Editing a nanobody against Salmonella DagR

The target is the PTS EIIA type-4 domain of the transcriptional regulatory protein DagR from Salmonella typhimurium.

Target sequence: DCGVILIAHGATTATSQAQYVNRVLERELFSAIDMPFEQSVHDTLETLTQMIQTRQYRRLILLVDIGSLIHFGSTISKLFQIDVLLMPNITLTSLLEVGLDLSYETSDLPQLTALLQSKNIPCQLCTPQQENGGKVL

Starting nanobody, numbered sequentially along the chain: EVQLVESGGGLVQPGGSLTLSCAASGFTFSDYIMAWYRQAPGKKRELVAGVFPSGFTTYMDSVKGRFTISRDNAKNSVYLQMNSLRAEDTAVYYCAALNGEKPRDSYWGQGTLVTVSS

Computed backbone of the complex, before any changes:
């Protein structure tokens, strides 16, 4: 029902980090999308879209490392009309720090967002209506 | 001025077919993800099908094998072929355009009604 997907630059970076943290958590929480340097942002977005559609997620926690991936939260939220909690600047250390919180609180993304922000963990809740300062089109 | 104009909706019996069309203007059509959404009374709007600039397509599970999305960049148009229609497909169908790198550059049509009823 809620996806937890890590996207990271590098041929096996996201996969390796997700495998390690899932083992530490003893739970298959994180899924991974690797972005080799030659893979475009567009290719990565298509891969993410296929995963969301195939798994029929109704909510998404999206963890990204750097760069243009930050905009994926808003894009996916608008495309699929779902809430997306975007967590930028993810490293292995930050994955370990937040992994337990993500294990317990994926059903209420606004509450999870508030919890993470109270711990000074950068994150942004993207909603389908959260563009242009709340303008209705 | 950006416009998305849907057409092709109507009343059809279960098992029938319709083709929805959406003519677009006012933006660089080939750069946008084009999609069809639907909204039945009392329900949330949901993605039915999308087609990316690369030609990659995605479909909601309940329409796979029955619906086909396509685009014609020369005509700035996107289509939804709907076959084997069912009562649960009854909804207002909306054409939408989304820029994948600038999601606030998105546009919606006014909708076309599809009714599947005996």
């Amino acid at each position: 029902d809620c996806g937890v997907i890590l996207i990271a630059h590098g041929a096996t970076t996201a996969t390796s980090q997700a495998q390690y943290v899932n083992r530490v958590l003893e739970r298959e929480l994180f899924s991974a999308i690797d972005m080799p340097f030659e893979q475009s942002v567009h290719d990565t977005l298509e891969t993410l879209t296929q995963m969301i559609q195939t798994r029929q997620y109704r909510r998404l926690i999206l963890l990204v490392d750097i760069g243009s991936l930050i905009h994926f939260g808003s894009t996916i939220s608008k495309l699929f009309q779902i809430d997306v909690l975007l967590m930028p600047n993810i490293t292995l250390t930050s994955l370990l720090e937040v992994g337990l919180d993500l294990s317990y609180e994926t059903s209420d993304l606004p509450q999870l967002t508030a919890l993470l922000q109270s711990k000074n963990i950068p994150c942004q809740l993207c909603t389908p209506q959260q563009e242009n300062g709340g303008k209705v089109l | 001025e950006v416009q998305l104009v849907e057409s092709g909706g109507g009343l059809v019996q279960p098992g029938g077919s319709l083709t929805l069309s959406c003519a677009a203007s006012g933006f660089t059509f080939s750069d946008y993800i084009m999609a069809w959404y639907r909204q039945a009374p009392g329900k949330k709007r949901e993605l039915v099908a999308g087609v990316f600039p690369s030609g990659f397509t995605t479909y909601m599970d309940s329409v796979k094998g029955r619906f086909t999305i396509s685009r014609d960049n020369a005509k700035n148009s996107v289509y939804l072929q709907m076959n084997s229609l069912r009562a649960e497909d009854t909804a207002v169908y909306y054409c939408a355009a989304l820029n994948g790198e600038k999601p606030r550059d998105s546009y919606w049509g006014q909708g076309t009604l599809v009714t599947v009823s005996s």

All structures and effects on binding here are computational predictions, not measurements.

Step 1. The F52A, E101Y mutant should bind the target far less avidly than the starting design. Originally, binder Phe52 in CDR2 rests against Leu45, Glu46 and Thr49 on a target helix, and binder Glu101 in CDR3 hydrogen-bonds to target His42. The mutant cannot be placed reliably. Removing the Phe52 ring may leave a gap, but either edit could be responsible. The start remains the working design.

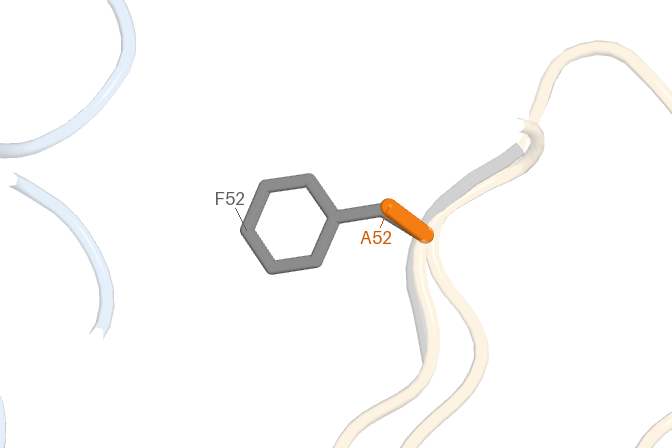
F52A, with the old binder laid onto the new pose, the old side chain gray and the new one orange; target residues, blue in close-ups, are too distant to be drawn. Dashes in these pictures mark polar contacts in a single prediction; some don't hold up in repeat predictions, and the text doesn't count them.

Step 2. With E101D and S106D, both in CDR3, predicted affinity is lower than the working design's. Binder Asp101 keeps the bond to target His42, and Asp106 replaces serine's hydrogen bond to target Lys78 with a salt bridge. However, the binder shifts, and its framework residues Tyr37 and Leu47 lose target Leu79 and Phe80, respectively. The new charge pair may not repay that lost hydrophobic contact. Both edits are dropped.

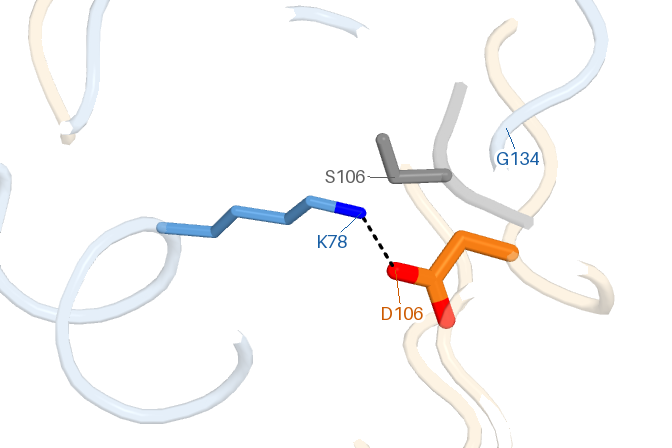
S106D, with target Lys78 and Gly134.

Step 3. There is reason to expect that T57R with S106T makes binding neither stronger nor weaker. In CDR2, binder Thr57 only grazes target Gln50, and arginine finds no lasting partner. Binder Thr106 gives up the hydrogen bond to target Lys78, while new bonds form from the framework, so gains and losses may cancel. The working design stands.

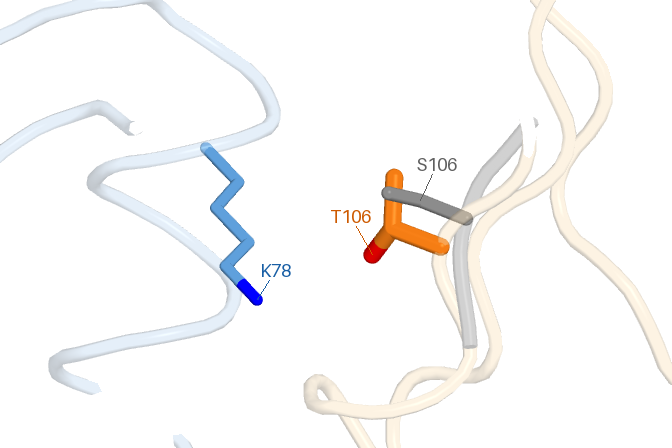
S106T, with target Lys78.

Step 4. Probably, D31I with T58I leaves the binder holding the target more tightly in the model. Binder position 31, in CDR1, has no stable contact before or after. In CDR2, Thr58 meets only target Thr49, whereas Ile58 also reaches Gln53, Leu79 and Phe80. The larger nonpolar side chain seems to suit this partly hydrophobic patch between helices, although the step does not separate the edits. Both enter the working design.

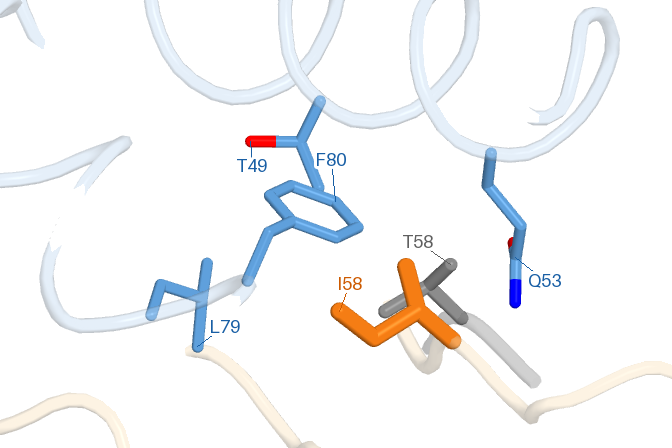
T58I, with target Thr49, Gln53, Leu79 and Phe80.

Step 5. If the binder is given I58T and S106N, it is predicted to bind far worse. Binder Ile58 spans the patch just described, while Ser106 now only brushes target Lys78. The variant has no dependable pose, so its contacts are unknown. Losing the isoleucine is a plausible cause, though Asn106 may contribute. Neither edit is kept.

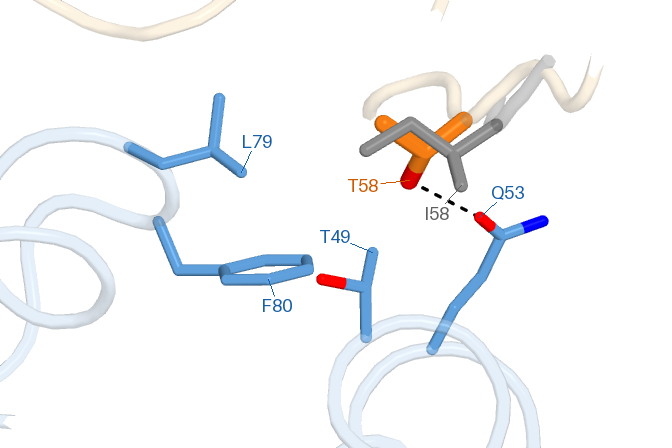
I58T, with target Thr49, Gln53, Leu79 and Phe80.

Step 6. The F52I, P103H mutant should bind far less avidly than the working design. Binder Phe52 covers target Leu45, Glu46, Thr49 and Leu79, but isoleucine retains only Glu46. In CDR3, Pro103 lies against target His71, Ser74 and Thr75, with its backbone bonded to Lys78; histidine holds none of these. The binder shifts, and its Gly100 and Glu101 lose their bonds to target Thr75 and His42. Both loops suffer, and both edits are discarded.

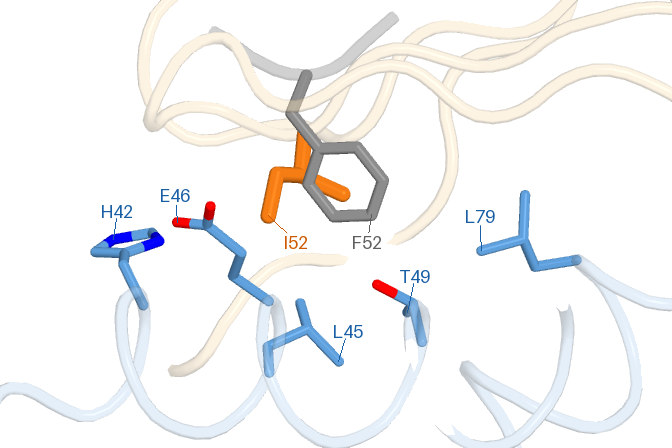
F52I, with target His42, Leu45, Glu46, Thr49 and Leu79.

Step 7. Seemingly, the F56H, E101H variant has lower computed affinity than the working design. In CDR2, Phe56 lies along target Glu46, Thr49 and Gln50; histidine keeps these neighbors, now hydrogen-bonding to Thr49. Binder His101 engages target His42 much as glutamate does. The contacts do not explain the decline, and the edits are set aside.

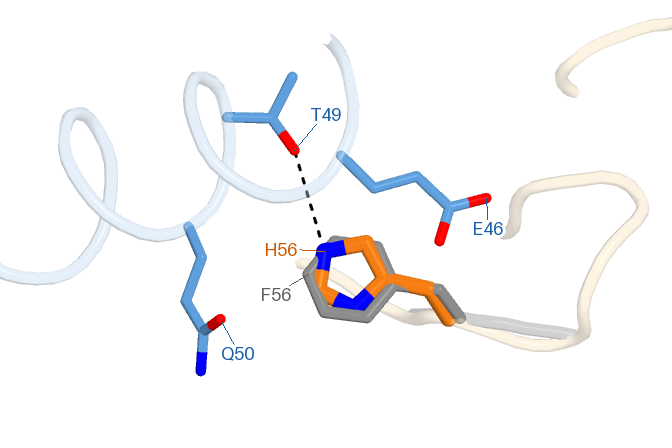
F56H, with target Glu46, Thr49 and Gln50.

Step 8. There is reason to expect that P103Y alone makes binding much weaker. Like proline, the tyrosine touches target His71, and it extends to target Val41 and Phe72. Meanwhile, binder Gly100 and Glu101 lose their hydrogen bonds to target Thr75 and His42. Accommodating the bulky ring may rearrange CDR3 at a cost that exceeds the gain. Proline stays.

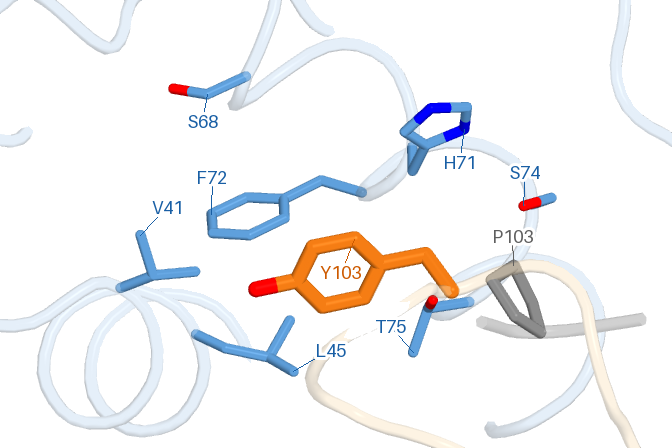
P103Y, with target residues including Val41, His71, Phe72, Ser74 and Thr75.

Step 9. F52K with P103L probably leaves the modelled binder attached far less tightly. The edits replace the binder's ring over target Leu45 and Leu79 and its proline beside target His71, and no trustworthy pose emerges. Burying a charged lysine against leucines would be costly, though its effect cannot be separated from that of P103L. The working design is unchanged.

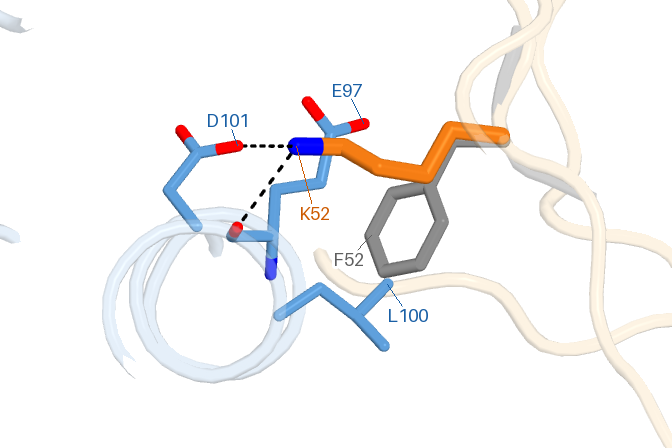
F52K, with the old binder laid onto the new pose and target Glu97, Leu100 and Asp101 drawn.

Step 10. Given I58T and D105W, the binder is expected to bind far worse. Binder Thr58 keeps target Thr49 but no longer reaches Gln53, Leu79 or Phe80. In CDR3, Asp105 skims target Lys135, and tryptophan settles on nothing. The pose moves, parting binder Glu101 from target His42. Alongside steps 4 and 5, this suggests that Ile58 matters, though it has not been changed alone. Both edits are dropped.

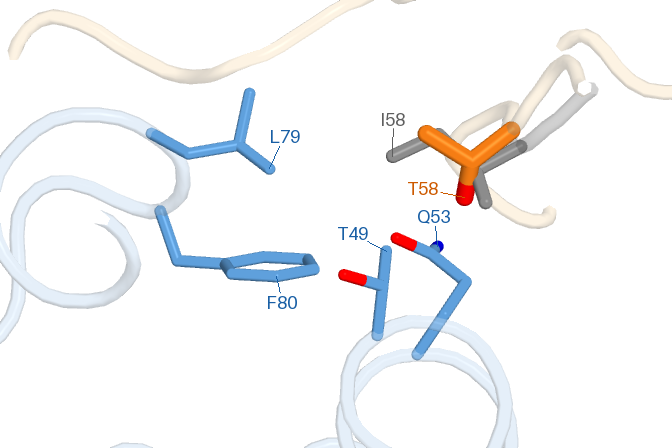
I58T, with target Thr49, Gln53, Leu79 and Phe80.

Step 11. The P103D mutant should bind about as the working design does. Aspartate loses proline's contacts and the binder shifts, but binder Asn99 gains a hydrogen bond to target Thr75, and binder Pro53 meets target His42. These may compensate. Proline therefore seems replaceable, and tyrosine's bulk becomes the likelier problem in step 8. The edit is not carried forward.

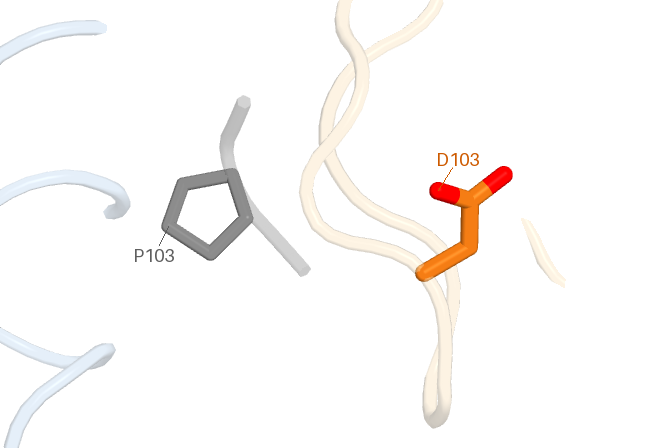
P103D, with the old binder laid onto the new pose and no target residue near enough to draw.

Step 12. For the Y59T, P103Y variant, predicted affinity is lower than the working design's. Binder position 59, in CDR2, bonds to target Gln53 through its backbone, and threonine preserves this. Binder Tyr103 reaches beyond proline's footprint to target His42 and Leu45, but the pose shifts and binder Gly100 and Glu101 again lose their hydrogen bonds. A well-connected tyrosine apparently comes at its neighbors' expense. Neither edit is kept.

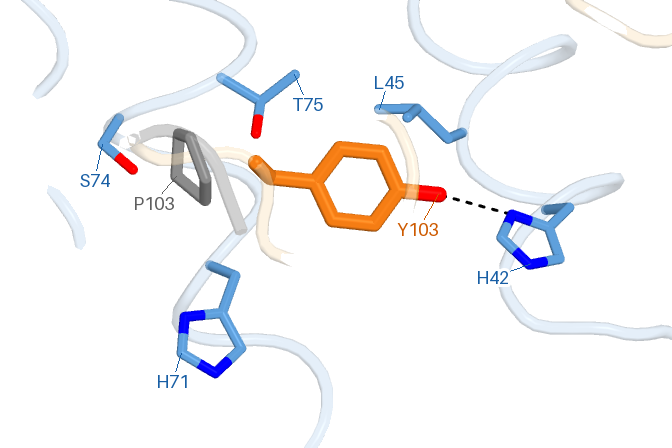
P103Y, with target His42, Leu45, His71, Ser74 and Thr75.

Step 13. There is reason to expect that F56M makes binding stronger. Binder Met56 lies on target Glu46, Thr49 and Gln50, just as phenylalanine does, so the contacts alone do not explain the gain. A flexible chain may follow this helix surface better than the rigid ring of either phenylalanine or histidine. F56M joins the working design.

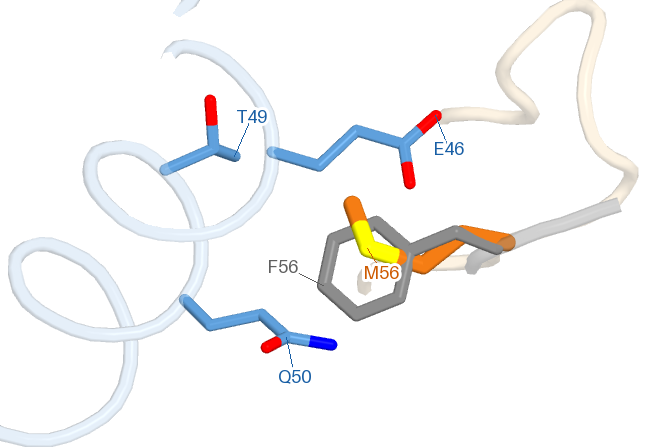
F56M, with target Glu46, Thr49 and Gln50.

Step 14. Probably, G100S with E101D leaves predicted binding slightly tighter. Binder Ser100 keeps glycine's backbone bond to target Thr75, and the shorter Asp101 keeps the bond to target His42 while no longer packing against it. Both edits could make CDR3 less flexible, but the contacts offer no clear cause. Both are carried forward.

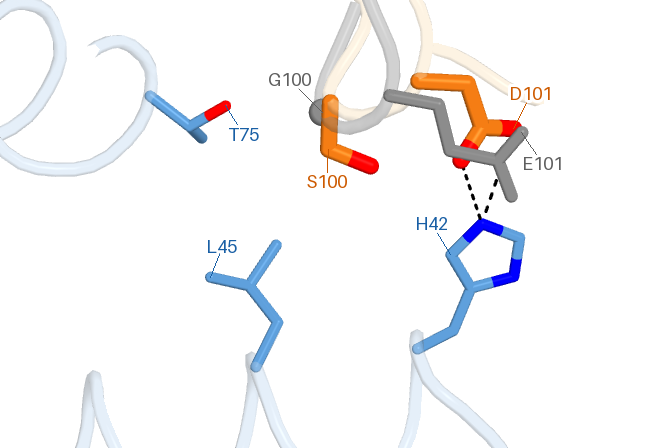
G100S and E101D, with target His42, Leu45 and Thr75.

Step 15. If the binder is given F52L and S54H, both in CDR2, it is predicted to bind far worse. It adopts a different pose, in which binder Leu52 touches target Leu45 and Thr75 but loses Glu46, Thr49 and Leu79. Binder Ser54's hydrogen bond to target Glu46 disappears, and histidine finds no stable substitute. Either loss could unseat the loop. Both edits are discarded.

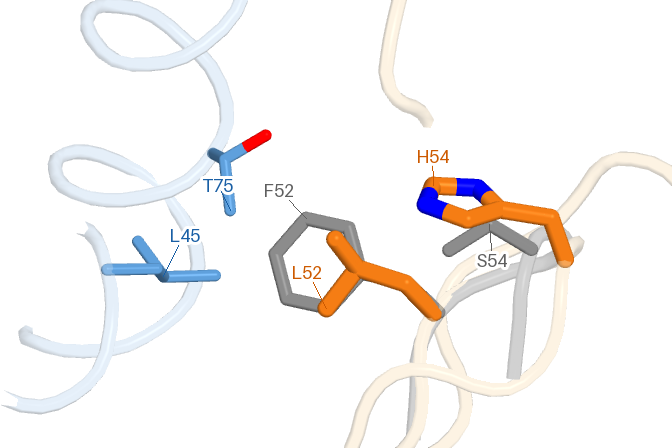
F52L and S54H, with the old binder laid onto the new pose and target Leu45 and Thr75 drawn.

Step 16. The D101S, Y107E mutant should bind much as the working design does. Binder Ser101 loses aspartate's bond to target His42. Further along CDR3, Tyr107 rests on target Leu137, which glutamate only grazes. The binder's N-terminus also leaves Leu137, but its Glu1 gains a salt bridge to target Lys135, perhaps offsetting the losses. Neither edit is adopted.

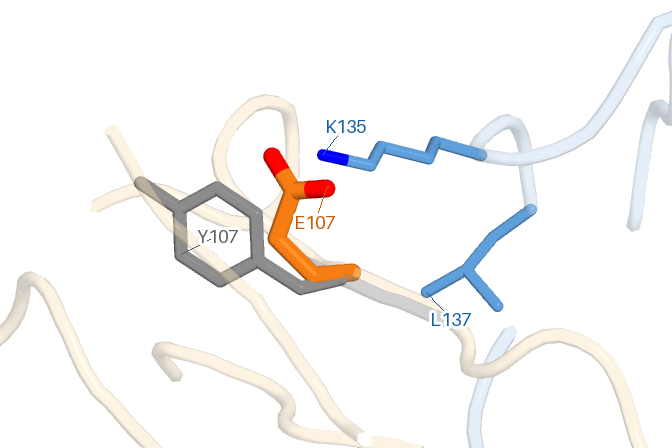
Y107E, with target Lys135 and Leu137.

The best design overall is the working design from step 14, carrying D31I, F56M, T58I, G100S and E101D. It is predicted to bind far better than the start, with a confidently modelled interface.

Final sequence: EVQLVESGGGLVQPGGSLTLSCAASGFTFSIYIMAWYRQAPGKKRELVAGVFPSGMTIYMDSVKGRFTISRDNAKNSVYLQMNSLRAEDTAVYYCAALNSDKPRDSYWGQGTLVTVSS

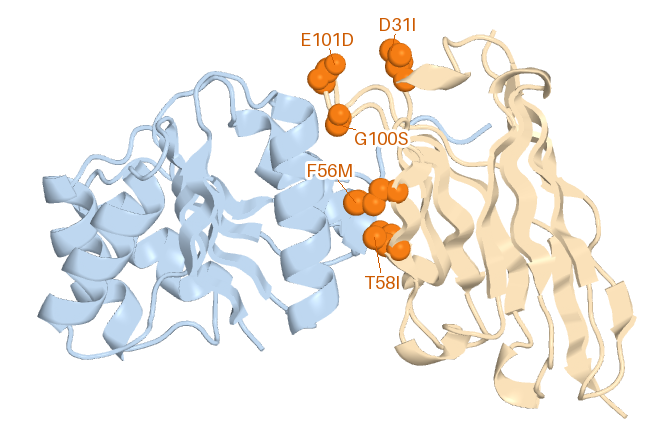
The whole final complex, with the target pale blue, the binder pale orange and the side chains that differ from the start as orange spheres.

The predictions favor a binder whose CDR2 lays nonpolar side chains across the target helices bearing Leu45, Thr49, Leu79 and Phe80. On the binder, that means phenylalanine at 52, isoleucine at 58 and flexible methionine at 56, with small, polar Ser54 bonding to target Glu46. Only the methionine's benefit is isolated by a single edit. Binder Tyr37, Leu47 and Leu98 complete the cover around target Leu79 and Phe80, though no step tests them.

In CDR3, the predictions favor compact residues: Ser100 with its backbone bonded to target Thr75, Asp101 beside target His42, and proline or aspartate at 103. The His42 bond appears dispensable when other contacts form.

The changes to avoid are replacing binder Phe52, returning to threonine at 58 and putting a bulky ring at 103. An added salt bridge or extra contacts are not expected to help if they pull the rest of the binder out of place.